# Tuning a minibinder against a Lactococcus Spx protein

The target is an Spx/MgsR family RNA polymerase-binding regulatory protein from Lactococcus.

Target sequence: MSDEVIKVYYSVGRKSATVRKLEKWFQMHQMEYQLLTFGSLTQKELLNILYLTDQGFSDIIRSKIKNPSLNKLLNQAIDKYTVPEMLDFLLEHHYLLKSPIAIKDHKLQIGYNEEELRQFIHRERRIVEQRYHFSQ

Starting binder: MSEEEKLVKKMKKLAEKVDSEESYRSALDEMSDILLSHDASQELLKAYIEIAKEAAKRYRRLKR

Computed backbone of the complex, before any changes:
């Protein structure tokens, strides 16, 4: 697992400016990453993202949902569904998830934050080549 | 003791037994299976998040 690339999950219908900023940041730091859609997530993978959060589901659910019917459905589900029910609900409605979500090993980044993104550099990145190597 | 209180104790025991990278990953996997197989309430999820973070702290101390 320690040699895996950073996985970046995003919403296909919402490749936002934030996703592009994240890609640019990884490219500028010569870091390998893989773009994946939320459609590729399993129930267990989504649960594994949750344990890396501070607050659970509320940390990964979008704060602004334009669809009033979906907002109502989400409000009826949140805090009342069991964990498996909530996982299934979100996987059926993956546009409710914040995008992007970047993960590697035990490191998690939701959205774009330059200070937080440095976690991927300081703990997992190895630069074995000297200061003038070309290593793409 | 409620069923979920028993599950919390089980997860805490798994976290306390972490002594290697292998046992850490196995503990997280077992805790995930507990949540998925028992119709876990969101209260149990909150306990899981806290226990998983304690297991991670324990594992980091062991790497020294």
């Amino acid at each position: 697992m320690s040699d895996e690339v950073i996985k970046v999950y995003y919403s296909v219908g919402r490749k936002s400016a934030t996703v592009r900023k994240l890609e640019k940041w990884f490219q500028m730091h010569q870091m390998e990453y893989q773009l994946l859609t939320f459609g590729s997530l399993t129930q267990k993978e989504l649960l594994n993202i949750l344990y890396l959060t501070d607050q659970g589901f509320s940390d990964i659910i979008r704060s602004k949902i334009k669809n009033p019917s979906l907002n109502k459905l989400l409000n009826q589900a949140i805090d009342k569904y069991t964990v498996p029910e909530m996982l299934d609900f979100l996987l059926e409605h993956h546009y409710l998830l914040k995008s992007p979500i970047a993960i590697k090993d035990h490191k998690l980044q939701i959205g774009y934050n330059e200070e937080e993104l440095r976690q991927f550099i300081h703990r997992e990145r190895r630069i074995v080549e000297q200061r003038y190597h070309f290593s793409q | 003791m409620s069923e979920e209180e028993k599950l919390v104790k089980k997860m805490k025991k798994l976290a306390e037994k972490v002594d290697s990278e292998e046992s850490y990953r196995s503990a997280l996997d077992e805790m995930s299976d507990i949540l998925l197989s028992h119709d876990a309430s969101q209260e149990l999820l909150k306990a899981y998040i806290e226990i998983a973070k304690e297991a991670a702290k324990r594992y980091r101390r062991l790497k020294r």

Every structure and binding effect described here is computed rather than measured.

## The binder's second and third helices

What does R25Y/D39N/L45K/Y48L do to the starting binder?

Prediction: It is expected to impair binding severely, and no reliable complex emerges. Binder L45 originally rests against target F57 and V83, and binder Y48 against target L47 and Y51. Adding a charge to that greasy patch while removing an aromatic ring could explain the loss.

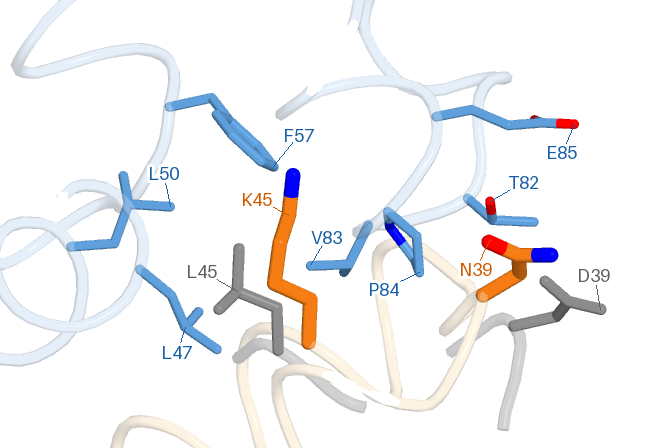
L45K and D39N overlaid on the starting pose, with old side chains gray, new ones orange and target residues, including F57, V83 and P84, blue. Dashes in these pictures mark polar contacts in a single prediction; the text goes by what most predictions agree on, which may be fewer bonds.

How does R25Q/Q42D/A52K/K53R fare?

Prediction: Modelled binding diminishes sharply, with no dependable pose. Binder Q42 had touched target F57, and binder A52 target Y51. Both now carry charges that may sit poorly against those rings.

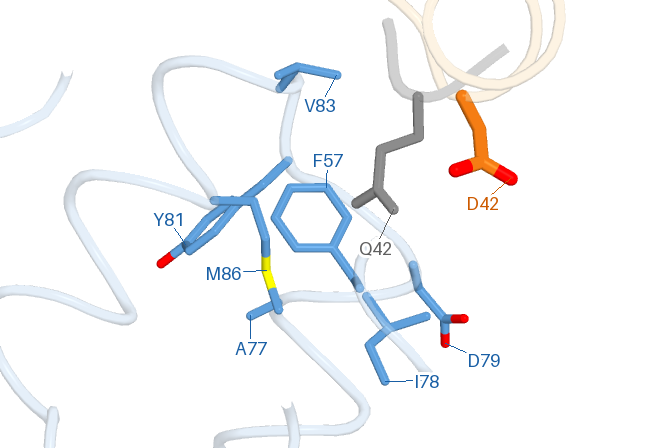
Q42D beside target F57, I78 and Y81.

What about L28F/L36A/D39E/A52F?

Prediction: This mutant is predicted to impair binding greatly and cannot be placed with confidence. Alanine probably loses the reach of binder L36 across target Q43, K44 and L47, while two phenylalanines may crowd target Y51.

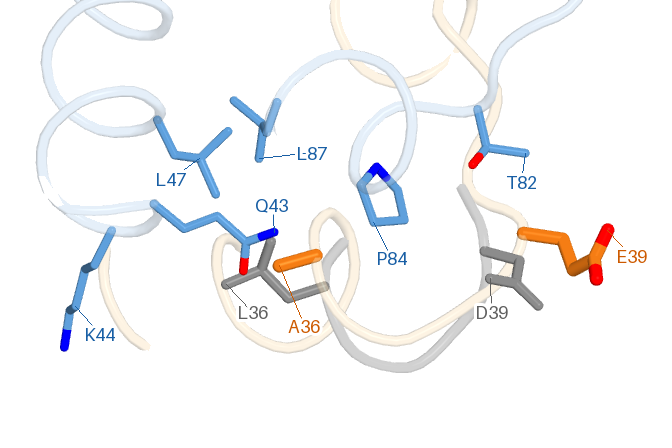
L36A and D39E near target Q43, K44, L47 and P84.

What follows from R25F/D29R/D33Y/A52V?

Prediction: Computed binding is heavily impaired, leaving the pose uncertain. Binder D29 and D33 both formed salt bridges with target K44. Removing both acids and placing arginine near that lysine is a likely cause.

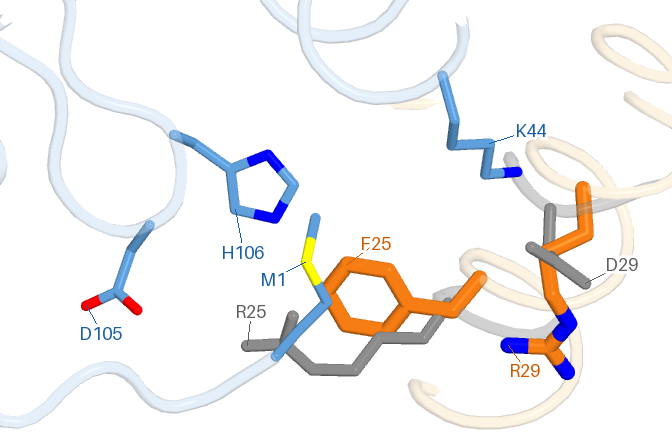
R25F and D29R with target M1, K44, D105 and H106.

And Y24F/R25F/L35Y/K53R?

Prediction: The set is predicted to diminish binding steeply, again without a credible complex. Tyrosine may be too bulky where binder L35 met target L47, and arginine might disturb the bonds from binder K53 to target T53 and D54.

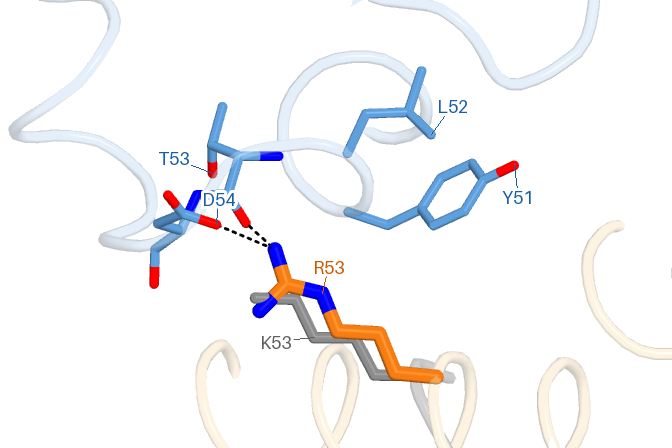
K53R beside target Y51, L52, T53 and D54.

## Along the target's K44 helix

What does S32K do alone?

Prediction: It is predicted to boost binding greatly, and this mutant becomes the current lead. Serine touched target K44 and hydrogen-bonded to target N48. Lysine keeps both interactions and also lies against target L47 and N48, suggesting that its long carbon chain adds packing while its tip remains a polar partner. Binder Y48 also gains a hydrogen bond to the backbone of target L47.

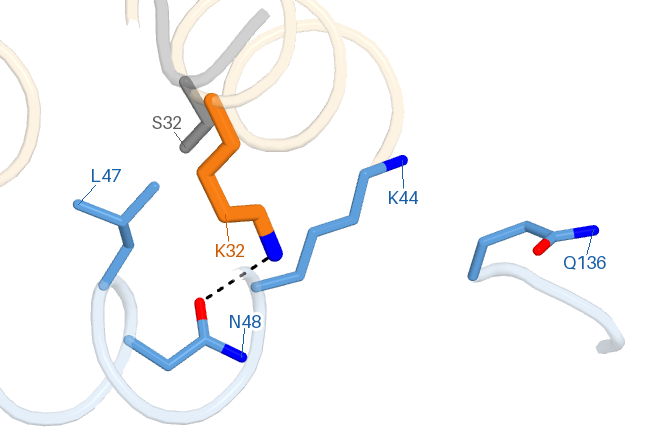
S32K among target K44, L47 and N48.

With binder K32 in place, what does L36H/Y48L/A56R do?

Prediction: Binding is expected to stay about the same, so the current lead stands. Binder H36 loses target Q43 and K44, and binder L48 loses target L47. New contacts may compensate: binder R56 touches target L52 and H106 and bonds to the backbone of target Y51, a residue that binder M31 now engages too.

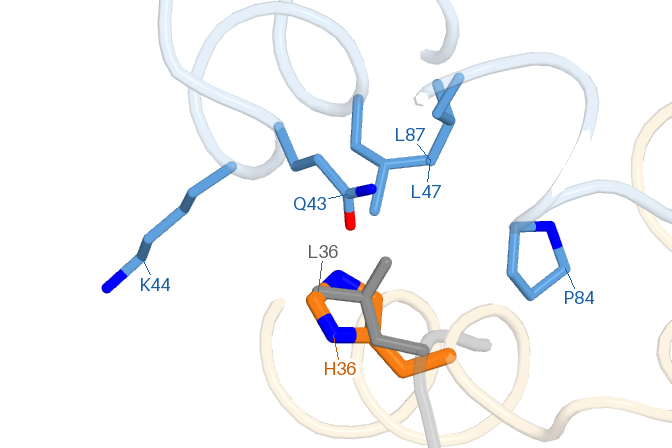
L36H facing target Q43, K44 and L47.

Does R25K matter?

Prediction: Modelled binding hardly changes, and the substitution is left behind. Binder R25 only grazes target S2, and lysine finds no lasting partner, as befits a peripheral position.

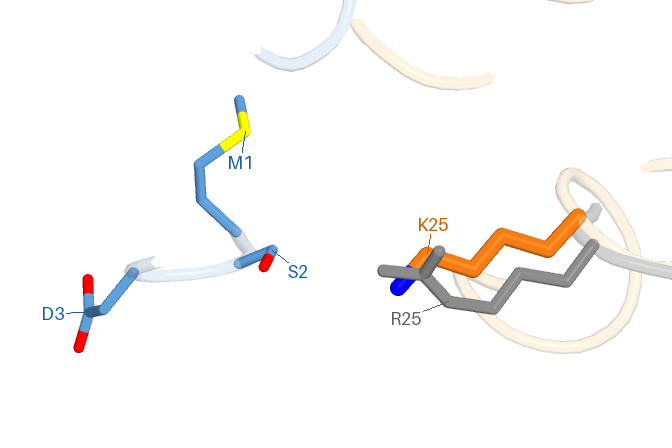
R25K near target M1, S2 and D3.

How does L7M/L36I/R60M/R64Q compare?

Prediction: These substitutions are predicted to improve binding, and all four enter the current lead. Binder I36 still covers target Q43, K44 and L47, binder M60 still meets target H106, and binder positions 7 and 64 make no stable contact. The contacts do not explain the gain.

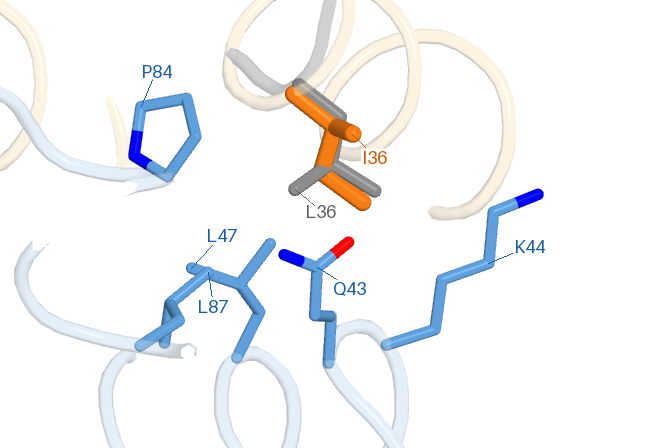
L36I beside target Q43, K44 and L47.

## Around target F57, V83 and Y51

What happens with L28M/Q42H/A56M?

Prediction: The trio is predicted to boost binding and is carried forward. Binder M28 stays on target Y51, while binder H42 keeps target F57 and the hydrogen bond to the backbone of target Y81, losing the one to target I78. Binder M56 reaches target H106, and binder L45 settles against target V83. Closer packing may help, but no single substitution can take the credit.

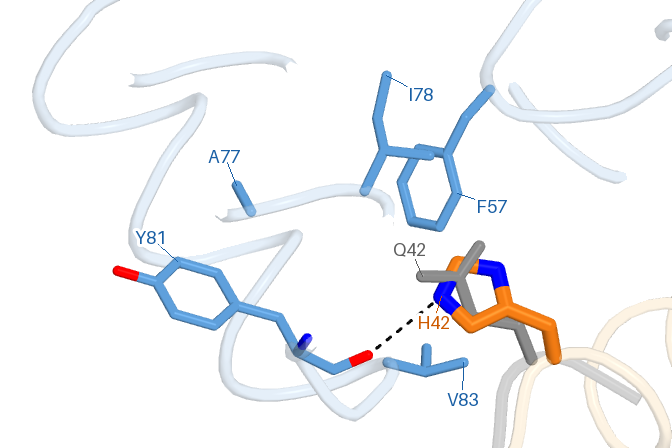
Q42H with target F57, I78, Y81 and V83.

What is the effect of H38M/A40Q/Y48S?

Prediction: It is expected to impair binding severely. Binder Q40 keeps the backbone hydrogen bond with target V83 but loses alanine's packing there. Binder S48 still reaches target Y51 but gives up target L47, and the salt bridge from binder D29 to target K44 disappears. Any of these losses could contribute.

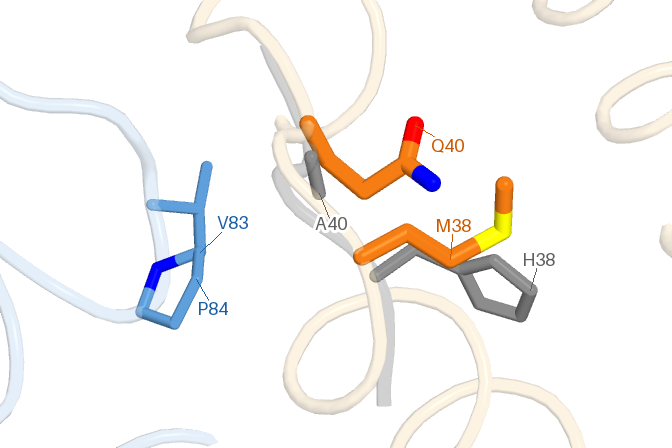
A40Q and H38M beside target V83 and P84.

Where does E21K/Y24D/L35I/A40Y land?

Prediction: Computed binding is greatly diminished, with no trustworthy pose. Aspartate is probably too short to reproduce the hydrogen bond from binder Y24 to target Y51, and tyrosine may not fit where binder A40 meets target V83.

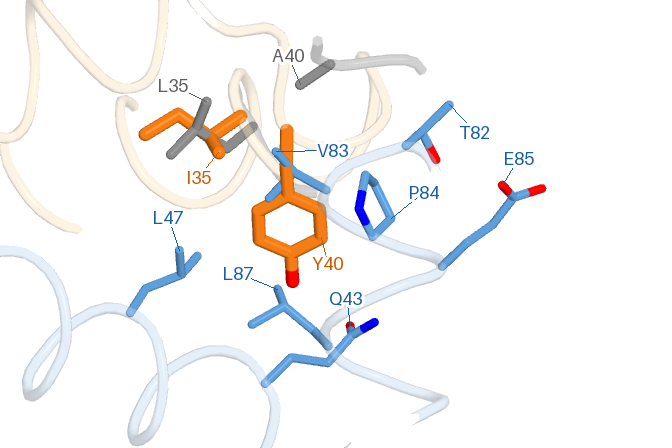
A40Y and L35I overlaid on the current lead's pose, near target L47, V83 and P84.

What about Y48F by itself?

Prediction: Removing this hydroxyl is predicted to impair binding. The ring stays on target Y51 but no longer touches target L47 or hydrogen-bonds to its backbone. The hydroxyl seems to help seat the ring, and the earlier mutant containing Y48L may have masked its loss with new contacts.

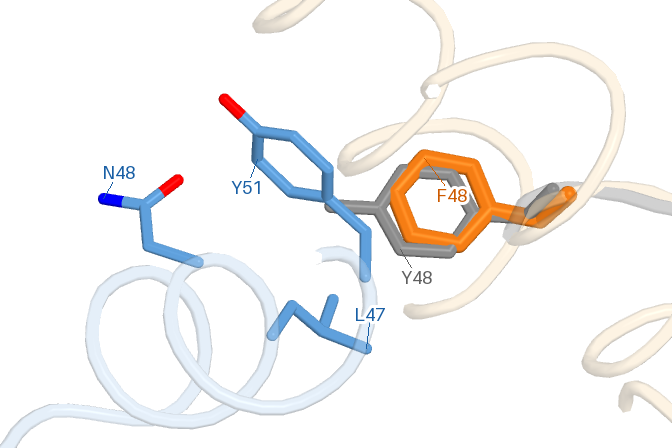
Y48F against target L47, N48 and Y51.

## From target H106 across to V83 and K44

What does the reversion M56A do?

Prediction: Expected binding is essentially unchanged, and the current lead keeps methionine. Alanine also touches target H106 here, and binder Y24 gains contact with that histidine, while binder K53 loses its salt bridge to target D54. The earlier gain therefore probably owed more to L28M, Q42H or both.

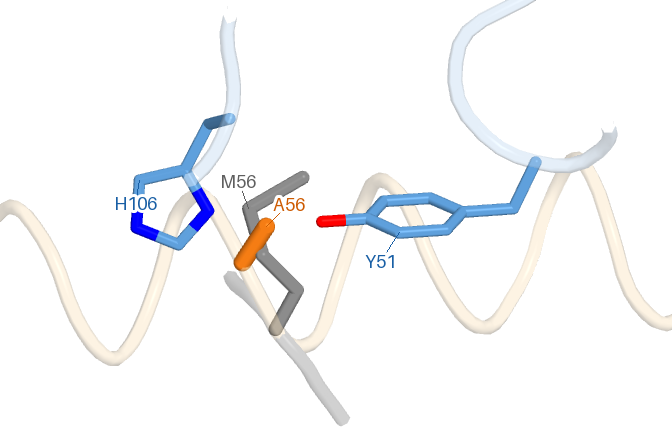
M56A near target Y51 and H106.

How does D29E/A40L/M56I perform?

Prediction: The combination is predicted to diminish binding sharply. Binder E29 keeps the salt bridge to target K44, and binder I56 stays on target H106. However, binder L40 loses packing against target V83, and binder H42 lets go of target F57 and Y81. A larger residue at position 40 may push this end of the binder out of place.

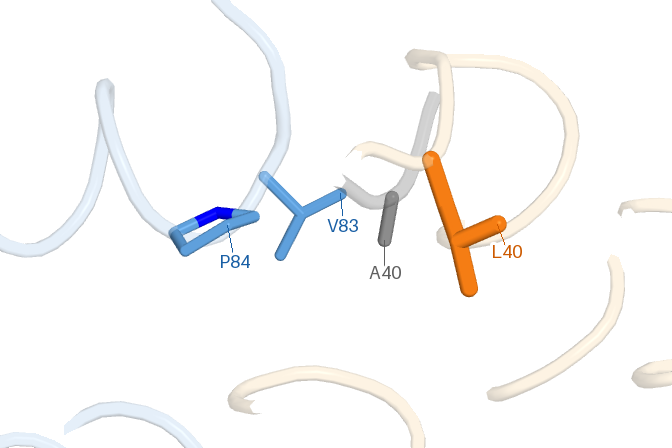
A40L next to target V83 and P84.

What comes of R25E/K32I/M56A?

Prediction: Binding is impaired in the model. Binder I32 retains target K44 and L47 but loses target N48, and binder D33 loses its salt bridge, although binder E25 gains a bond to the backbone of target M1. Since M56A alone is neutral, losing lysine's polar tip is a plausible cause, though R25E cannot be excluded.

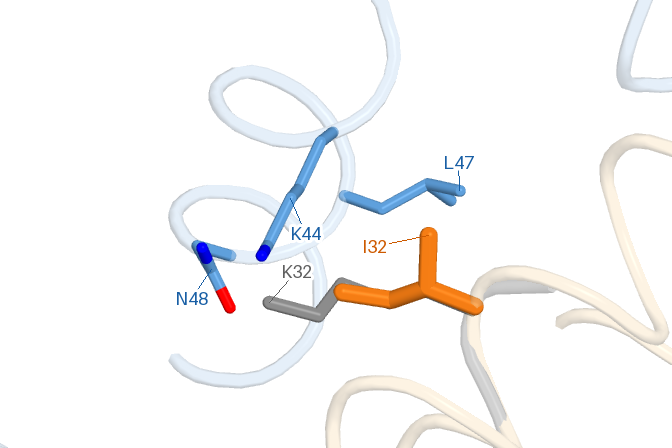
K32I among target K44, L47 and N48.

And what does L35H/I36K/A52I do?

Prediction: It is predicted to impair binding drastically, and no convincing complex forms. Polar side chains replace the binder's hydrophobic pair on target L47, and isoleucine may crowd target Y51.

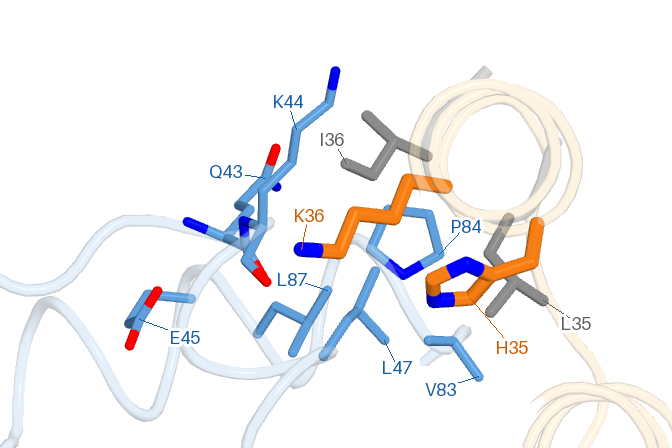
I36K and L35H overlaid on the current lead's pose, near target Q43, K44 and L47.

## The interface as a whole

The best design carries L7M/L28M/S32K/L36I/Q42H/A56M/R60M/R64Q, which together are predicted to improve binding greatly over the start, with a confidently modelled interface.

Final binder: MSEEEKMVKKMKKLAEKVDSEESYRSAMDEMKDILISHDASHELLKAYIEIAKEAMKRYMRLKQ

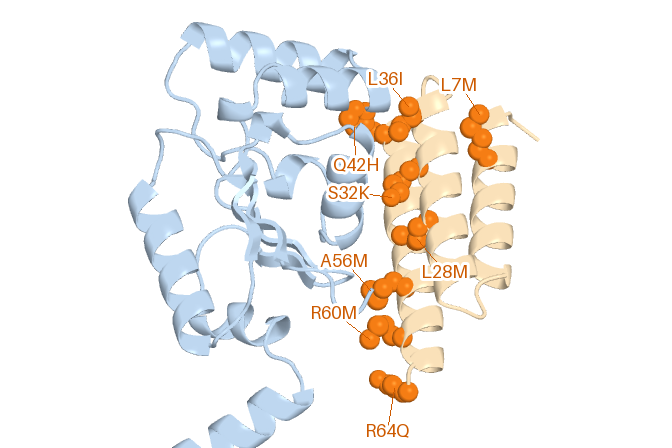
The final complex, with the target pale blue, the binder pale orange and side chains that differ from the start as orange spheres.

The predictions favor hydrophobic cover for target L47 and Y51, supplied by binder M28, L35, I36, Y48 and A52. The clearest preferences are for side chains that both pack and hydrogen-bond: lysine at binder position 32, reaching target N48, and tyrosine at binder position 48, reaching the backbone of target L47.

Around that core, the favored design pairs binder D29 and D33 with target K44, and binder K53 with target D54. Binder A40, H42 and L45 fit the patch formed by target F57 and V83. Binder position 56 accepts alanine or methionine, and position 25 arginine or lysine.

The predictions argue against enlarging binder A40 or A52, placing charges at binder positions 36, 42 or 45, replacing binder L35, or removing both acids opposite target K44. These cautions are less certain, because each comes from mutants with several substitutions.